# Side-chain swaps in a minibinder against a Neomegalonema DUF3168 protein

The target is a DUF3168 domain-containing protein from Neomegalonema.

Target sequence: MTAALSWPLHRAIFARLSSFPALTSALGGPGRIFDAPPHADRPGAPRPPYLVMGDETTEVWDAQGHSGALHRLSFEIWSRGRGFSEAKSILSALCDALDDPPLILARGRLIHLRFESSETQREEQGETRRIRAVFSARVEDDES

Starting minibinder sequence: SPEARARREEALRRQLRRWLEGLQESYRASGPDDARENLIDAYRRLARLFPDEPAFVAEIRRLIERLRAQ

In silico complex, binder last:
Amino acid sequence: MTAALSWPLHRAIFARLSSFPALTSALGGPGRIFDAPPHADRPGAPRPPYLVMGDETTEVWDAQGHSGALHRLSFEIWSRGRGFSEAKSILSALCDALDDPPLILARGRLIHLRFESSETQREEQGETRRIRAVFSARVEDDES
Amino acid sequence: SPEARARREEALRRQLRRWLEGLQESYRASGPDDARENLIDAYRRLARLFPDEPAFVAEIRRLIERLRAQ
């Protein structure tokens, strides 16, 4: 029961991000959001910028009369733009996409979706910028 | 309650429609590089995420066919 909302949450978030114009514009167009890391060493691999939905952890969070969970969701922003301006612009749009309007889940109810932290790193000897952003989502199951 | 379930289902379908509109807006705003094939890929991923919404999947298929006919 505690993890039963992981799939409803994932599909809602992925669809929201994929269809949020400010975010897809910051990424340079549609189709630049992935739910698994693209294989960067293969021919035809997508070039940055792109956004990857990363790891998730789930912890039980019951409230009075409600079965619920706290999900910690990571996102990775990859960028080869000059400096961090492109990556940080994408981070801002990611935050906006997850804040408005509230997500409707196919099962359960999203109580909160909050930014928690971000960390920036340089990859590939400084040619690539990566931001790992973590959000928390509190959900309650309304079935059973 | 059956009434609460009906409200959720209607809200979910409105949300799906808004997402399609947002994705179409994103395509119109994008540059020329791979945007059309990327839009088709995005449509396919959305359809796979909501197999329990046949009207939504059918609308996505129509949108893909229109893009390929252009």

All structures and binding outcomes here are computational predictions, and none has been measured.

1. The first variant combines R8→Q and F50→Y, and the modelled interface improves. On binder helix 1, Q8 gives up the arginine's salt bridge with target D142 but still hydrogen bonds to the backbone of target L105 and G108, which suggests the charge is dispensable. In the loop after helix 2, Y50 rests against target R11, where F50 met both R11 and A15. Neither swap can be credited alone, and both carry forward.

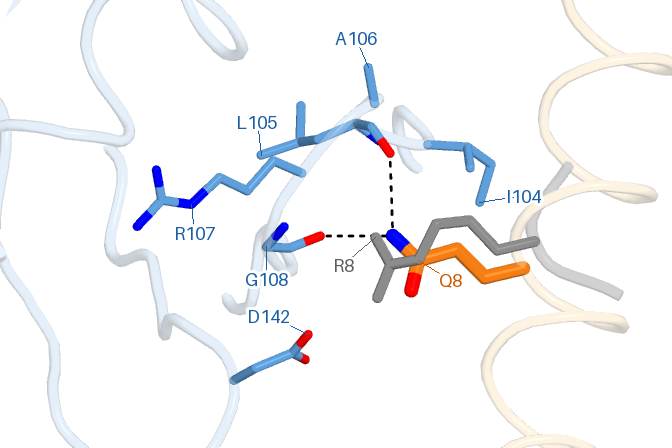
R8→Q near target L105, G108 and D142, with the old side chain gray, the new one orange and target residues blue. Each close-up shows one of several predicted models, with close polar atoms joined by dashes; some don't hold up in repeat predictions, and the text doesn't count them.

2. With R5→E, L49→M and Y50→Q, the binder is far less likely to bind, by the model, and the swaps are dropped. Binder R5 had no stable contact, but L49 on helix 2 lay against target W7, R11 and A15, and Y50 against R11. Disturbing that pair is the likelier cause, although the variant cannot be placed reliably enough to inspect its new contacts.

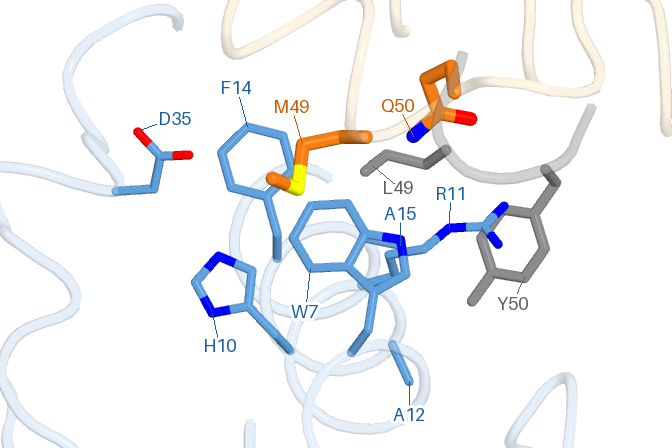
L49→M and Y50→Q, with target W7, R11, F14 and A15.

3. R45→T on its own improves the modelled interface. On binder helix 2, the arginine leaned on target F14, whereas threonine only grazes it, and binder Y50 also loosens against target R11. The contacts do not explain the gain. One possibility is that a long, flexible, charged side chain costs more to hold beside this hydrophobic residue than it gives back. T45 joins the best design so far.

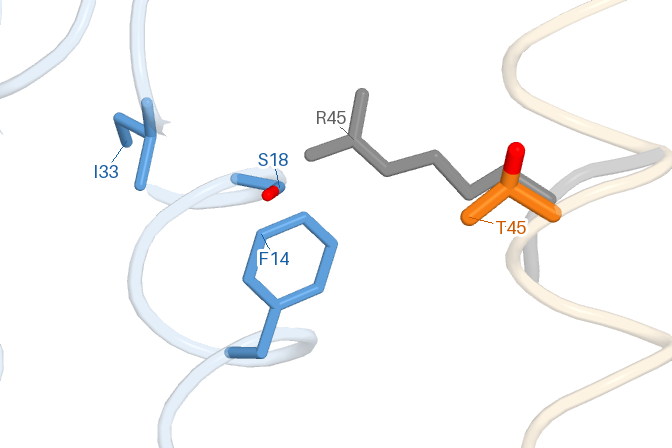
R45→T beside target F14, S18 and I33.

4. G22→R, L49→F and L63→A together leave the modelled interface about the same. Binder R22 reaches target S19, which glycine only brushed, and F49 adds target H10 and F14 to the leucine's contacts with W7 and R11. Position 63, on helix 3, has no lasting contact either way. Binder E25 and S26 lose their packing against target P21 and T24, perhaps offsetting the gains. The variant is not kept.

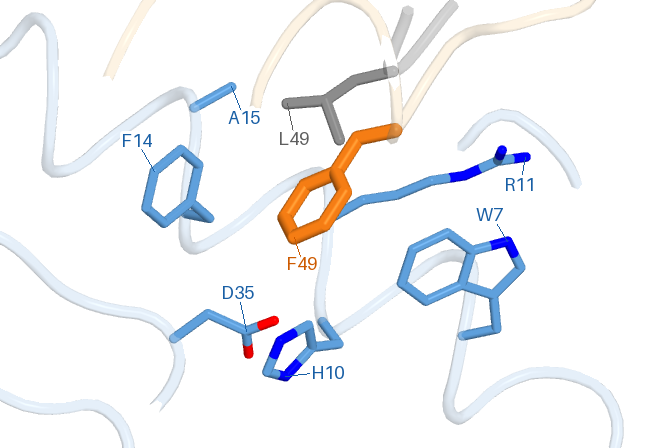
L49→F among target W7, H10, R11 and F14.

5. The modelled interface deteriorates sharply with L49→N and Y50→K. In the best design so far, L49 sits against target W7 and R11 while Y50 makes only glancing contact. The variant has no dependable placement, so any reason is an inference: asparagine removes a hydrophobic surface, and lysine brings a positive charge toward target R11. L49 and Y50 stay.

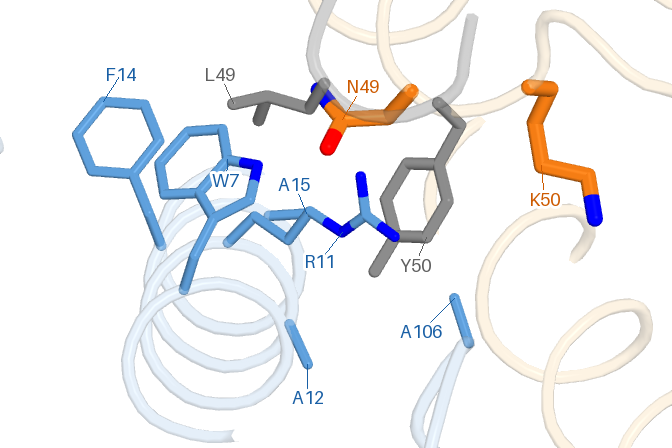
L49→N and Y50→K laid onto the earlier design's pose, near target W7, R11 and A15.

6. E37→P, D41→N and L49→F, all on helix 2, make the binder more likely to bind, by the model. F49 again spreads across target W7, H10, R11 and F14 and keeps its backbone hydrogen bond to R11. Binder L23, N38 and L39 gain packing against target S18, F34 and P30 respectively, while binder S26 and Y27 lose some. An aromatic ring plausibly suits this ring-rich patch, but it brought no net gain in variant 4. The accompanying swaps may therefore matter, even though positions 37 and 41 make no steady contact. All three carry forward.

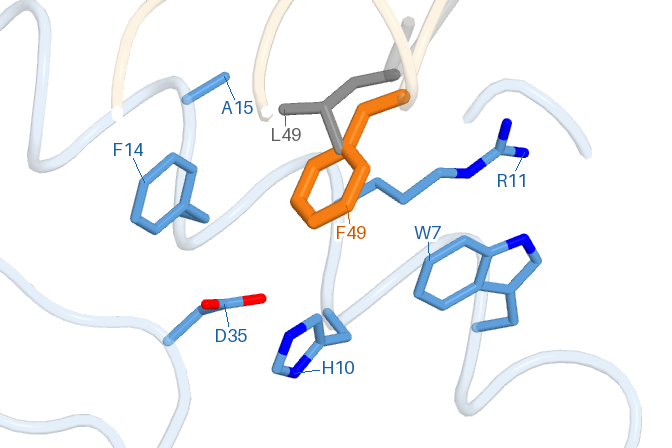
L49→F with target W7, H10, R11, F14, A15 and D35.

7. The single swap S26→A makes no appreciable difference to the modelled interface. On binder helix 1, serine's hydrogen bond to target T24 gives way to alanine packing against the same residue. That bond seems to be worth little, as is common where water can offer an equivalent partner. The best design so far retains S26.

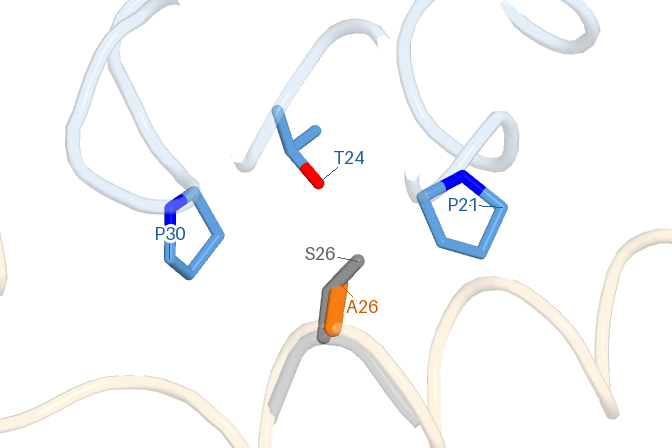
S26→A near target P21, T24 and P30.

8. Pairing N38→L with Y50→D makes the modelled interface deteriorate. On binder helix 2, L38 meets target R32 and P46 where asparagine met F34, and D50 loses the tyrosine's hold on target R11 despite its complementary charge. The binder shifts, and its Q8 no longer hydrogen bonds to the backbone of target L105 and G108. Either swap could drive the movement, and neither is kept.

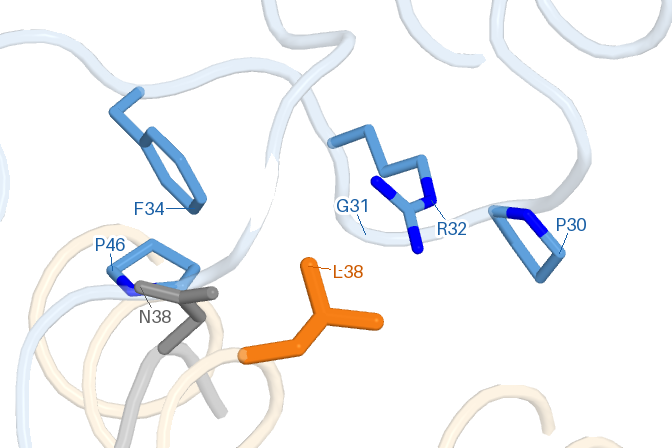
N38→L near target R32, F34 and P46, with the old binder laid onto the new pose.

9. By the model, E25→W, L39→Q and L46→Q leave the binder much less likely to bind. The partners hardly change: W25 still meets target P21, Q39 keeps target P30 but loses G31, and Q46 remains on target F14 and A15. Contacts alone do not account for so large a drop. A plausible cost is pressing polar amides onto nonpolar surfaces that the two helix 2 leucines had covered. The variant is discarded.

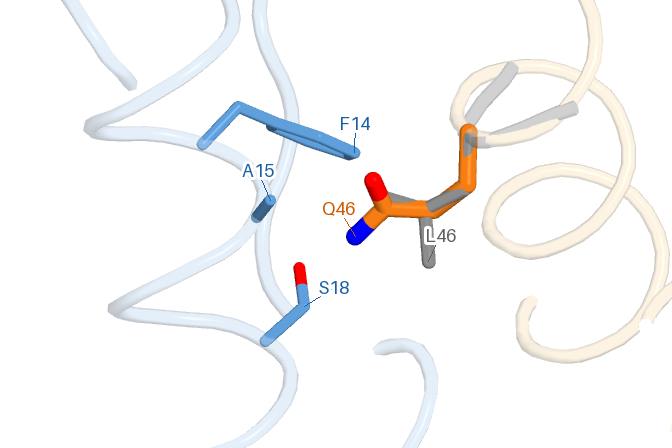
L46→Q beside target F14, A15 and S18.

10. A35→K is tried alone, and the modelled interface deteriorates. At the start of binder helix 2, alanine only skimmed target P30 and G31, while lysine packs against P30. Binder S26 and Y27 gain some packing, but L23, N38 and L39 lose theirs with target S18, F34 and G31. The longer, charged side chain seems to unsettle the surrounding fit, so A35 stays.

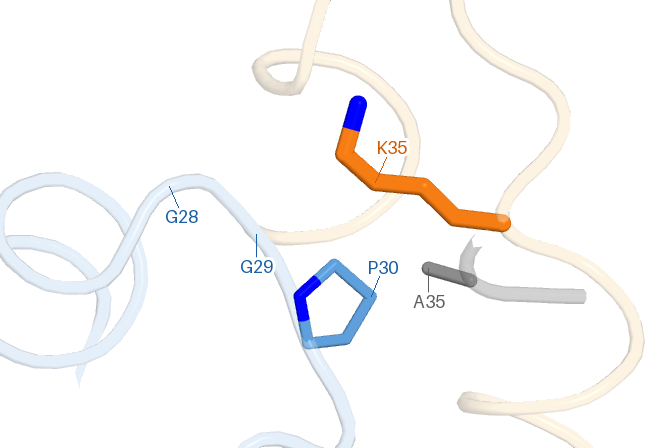
A35→K near target G28, G29 and P30, with the old binder laid onto the new pose.

11. The modelled interface holds about level with S26→G and G31→Q. Binder G26 loses the hydrogen bond to target T24 and only brushes T24 and P30, while binder loop position 31 has no stable partner before or after. This agrees with variant 7 that the serine hydroxyl probably contributes little. Neither swap is adopted.

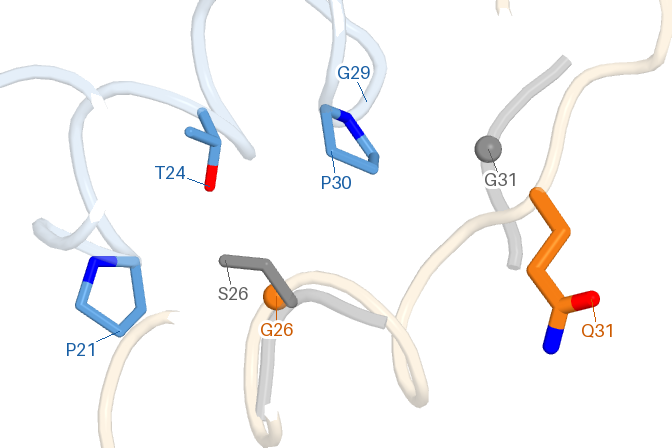
S26→G and G31→Q, with target P21, T24, G29 and P30.

12. W19→A, G22→R and P32→E improve the modelled interface. On binder helix 1, W19 covered target A12, A15, R16 and S19, and alanine keeps only a light touch on A15 and S19. R22 now lies against target S19 and P21, despite the like charge of target R16 nearby, and E32 in the loop just reaches target G28 and R47. Binder S30 gains a hydrogen bond to the backbone of target G28 and F49 extends to target D35, though binder E25, N38 and L39 lose packing. Removing the bulky ring may let the binder settle better, but no swap is isolated. All three carry forward.

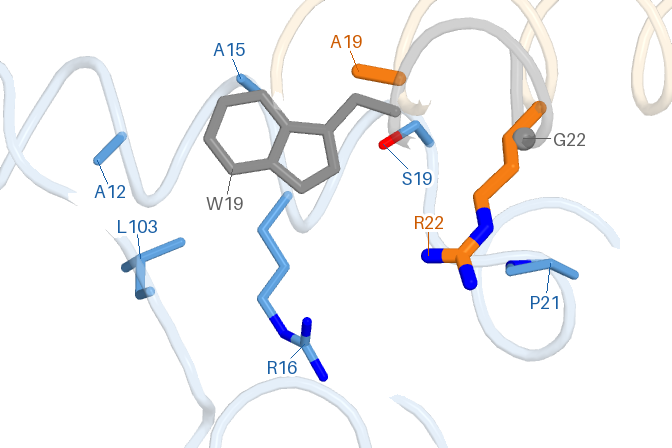
W19→A and G22→R facing target A15, R16, S19 and P21.

13. A variant with L23→Y, A35→L and Y50→H is far less likely to bind, by the model. The binder takes a different pose. Its position 23 leaves target S18 and S19 to pack against P30 and hydrogen bond to R32, and position 35 moves from target P30 to R47. H50 loses both the tyrosine's packing against target R11 and its hydrogen bond to the backbone of target A12. Extra bulk at 35 may contribute, as in variant 10. The best design so far is unchanged.

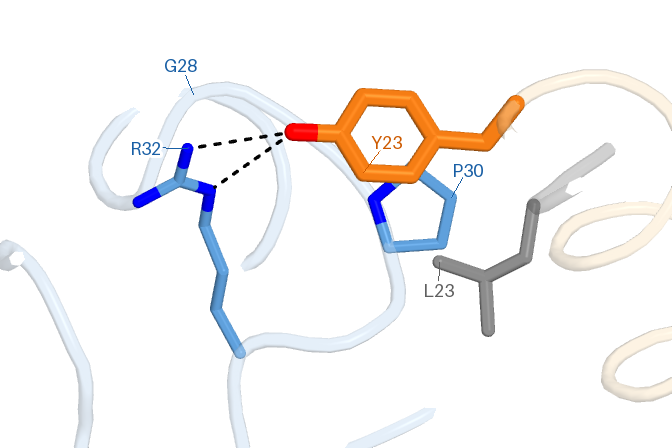
L23→Y near target G28, P30 and R32, with the old binder laid onto the new pose.

14. L12→F with L46→Q causes a large deterioration in the modelled interface. On binder helix 1, F12 touches target I104 and L105 as well as the leucine's partner A106, and Q46 stays on target F14 and A15. However, binder L23 comes away from target S18 and S19, and S30 loses its bond to target G28. Q46 also featured in variant 9, which raises suspicion of a polar residue there without proving it. Both swaps are dropped.

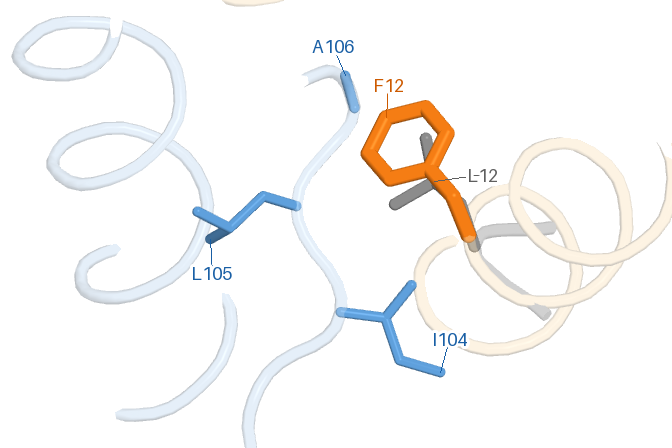
L12→F against target I104, L105 and A106.

15. With L12→W, N38→Y and T45→V, the modelled interface deteriorates heavily. Binder W12 spreads from target A106 onto I104 and L105, Y38 extends from target G31 to R32 and P46, and V45 meets target F14 as threonine did. Binder R5 also gains a salt bridge with target E143. Yet binder S26 and S30 lose their hydrogen bonds, and L23 leaves target S18. The larger rings may prop the surfaces apart, and the variant is set aside.

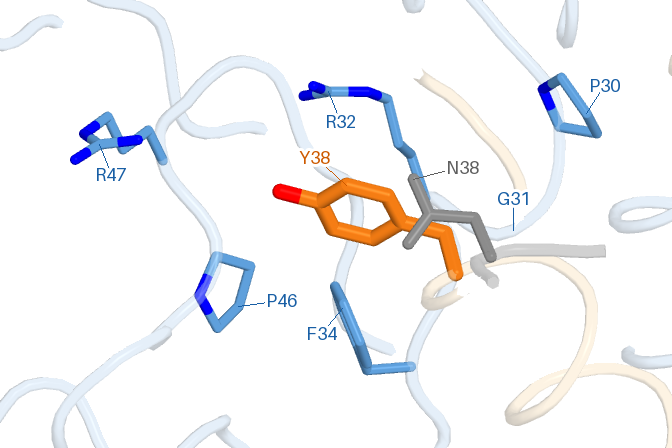
N38→Y beside target G31, R32 and P46.

16. D34→W and Y50→Q make binding much less likely, by the model. In the loop before binder helix 2, D34 formed salt bridges with target R32 and R47, whereas tryptophan merely rests on R47. Q50 hydrogen bonds to target R11 but gives up the tyrosine's packing and its bond to target A12. The binder shifts, and its Q8, A11 and L12 lose contacts with the target's I104–G108 loop. Both the lost charge pairing and the lost ring could contribute, and neither swap is kept.

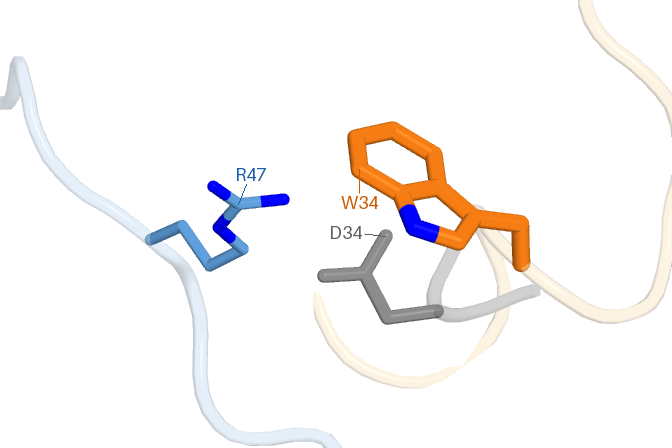
D34→W beside target R47, with the old binder laid onto the new pose.

17. The modelled interface deteriorates with L12→W, A42→S and Y50→W. Binder W12 again adds target I104 and L105, and position 42 on helix 2 only skims target F14 and G31 in either form. W50 still packs against target R11 but lacks the tyrosine's hydrogen bond to target A12. Binder S30, D34 and L39 lose their links to target G28, R32 and P30. Every variant with a ring at 12 has lost that S30 bond, hinting that bulk there disturbs distant contacts. The swaps are not adopted.

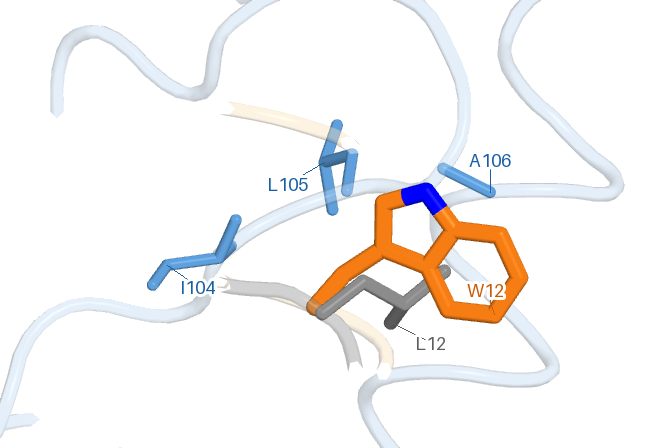
L12→W against target I104, L105 and A106.

18. A11→F, E32→Q and Y50→E give a binder that is far less likely to bind, by the model. On helix 1, F11 meets target I104 as alanine did, while Q32 loses the glutamate's faint loop contacts. E50 trades the tyrosine's contacts for a salt bridge with target R11, and binder R5 pairs with target E143. But the pose shifts, and binder Q8 and Q15 lose their hydrogen bonds to the target backbone. The new charge pairs apparently cannot make up for that, and the variant is dropped.

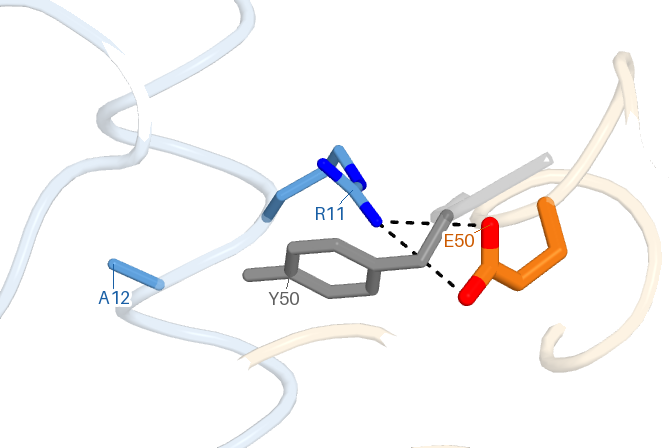
Y50→E near target R11 and A12.

The best design overall is variant 12, which carries R8→Q, W19→A, G22→R, P32→E, E37→P, D41→N, R45→T, L49→F and F50→Y. Its interface is confidently predicted, and by the model it is far more likely to bind than the starting design.

Final sequence: SPEARARQEEALRRQLRRALERLQESYRASGEDDARPNLINAYRTLARFYPDEPAFVAEIRRLIERLRAQ

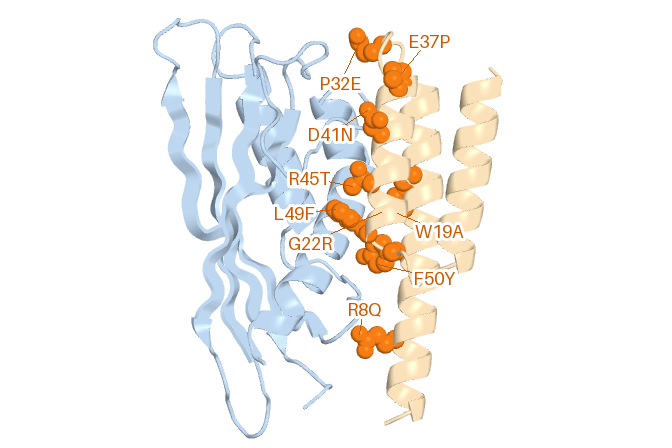
The whole final complex, with the target pale blue, the binder pale orange and side chains that differ from the start as orange spheres.

For this target, the predictions favor nonpolar and aromatic cover over the helix bearing W7, H10, R11, F14 and A15. The binder supplies it with L46, F49 and Y50, flanked by a compact T45 and by D52, which pairs with target R11. Every variant that replaces Y50 or puts glutamine at 46 fares worse, although always alongside other swaps.

At the target's I104–G108 loop, they favor amides at binder positions 8 and 15 that hydrogen bond to the backbone, with modest hydrophobic residues at 11 and 12. Around target P30, they favor a small A35, a nonpolar L39, N38 against target G31, S30 bonded to the backbone of target G28, and an acidic D34 between target R32 and R47. Binder R22 and L23 cover target S18, S19 and P21. Position 19 needs no large ring in this setting, and position 26 tolerates other small residues.

The predictions argue against lysine at binder position 35 and, less directly, against added bulk at 12 and 38, polar replacements at 46 and 49, and loss of the acid at 34. They tend to favor side chains that preserve the fit across all these patches over those that gain contacts at just one.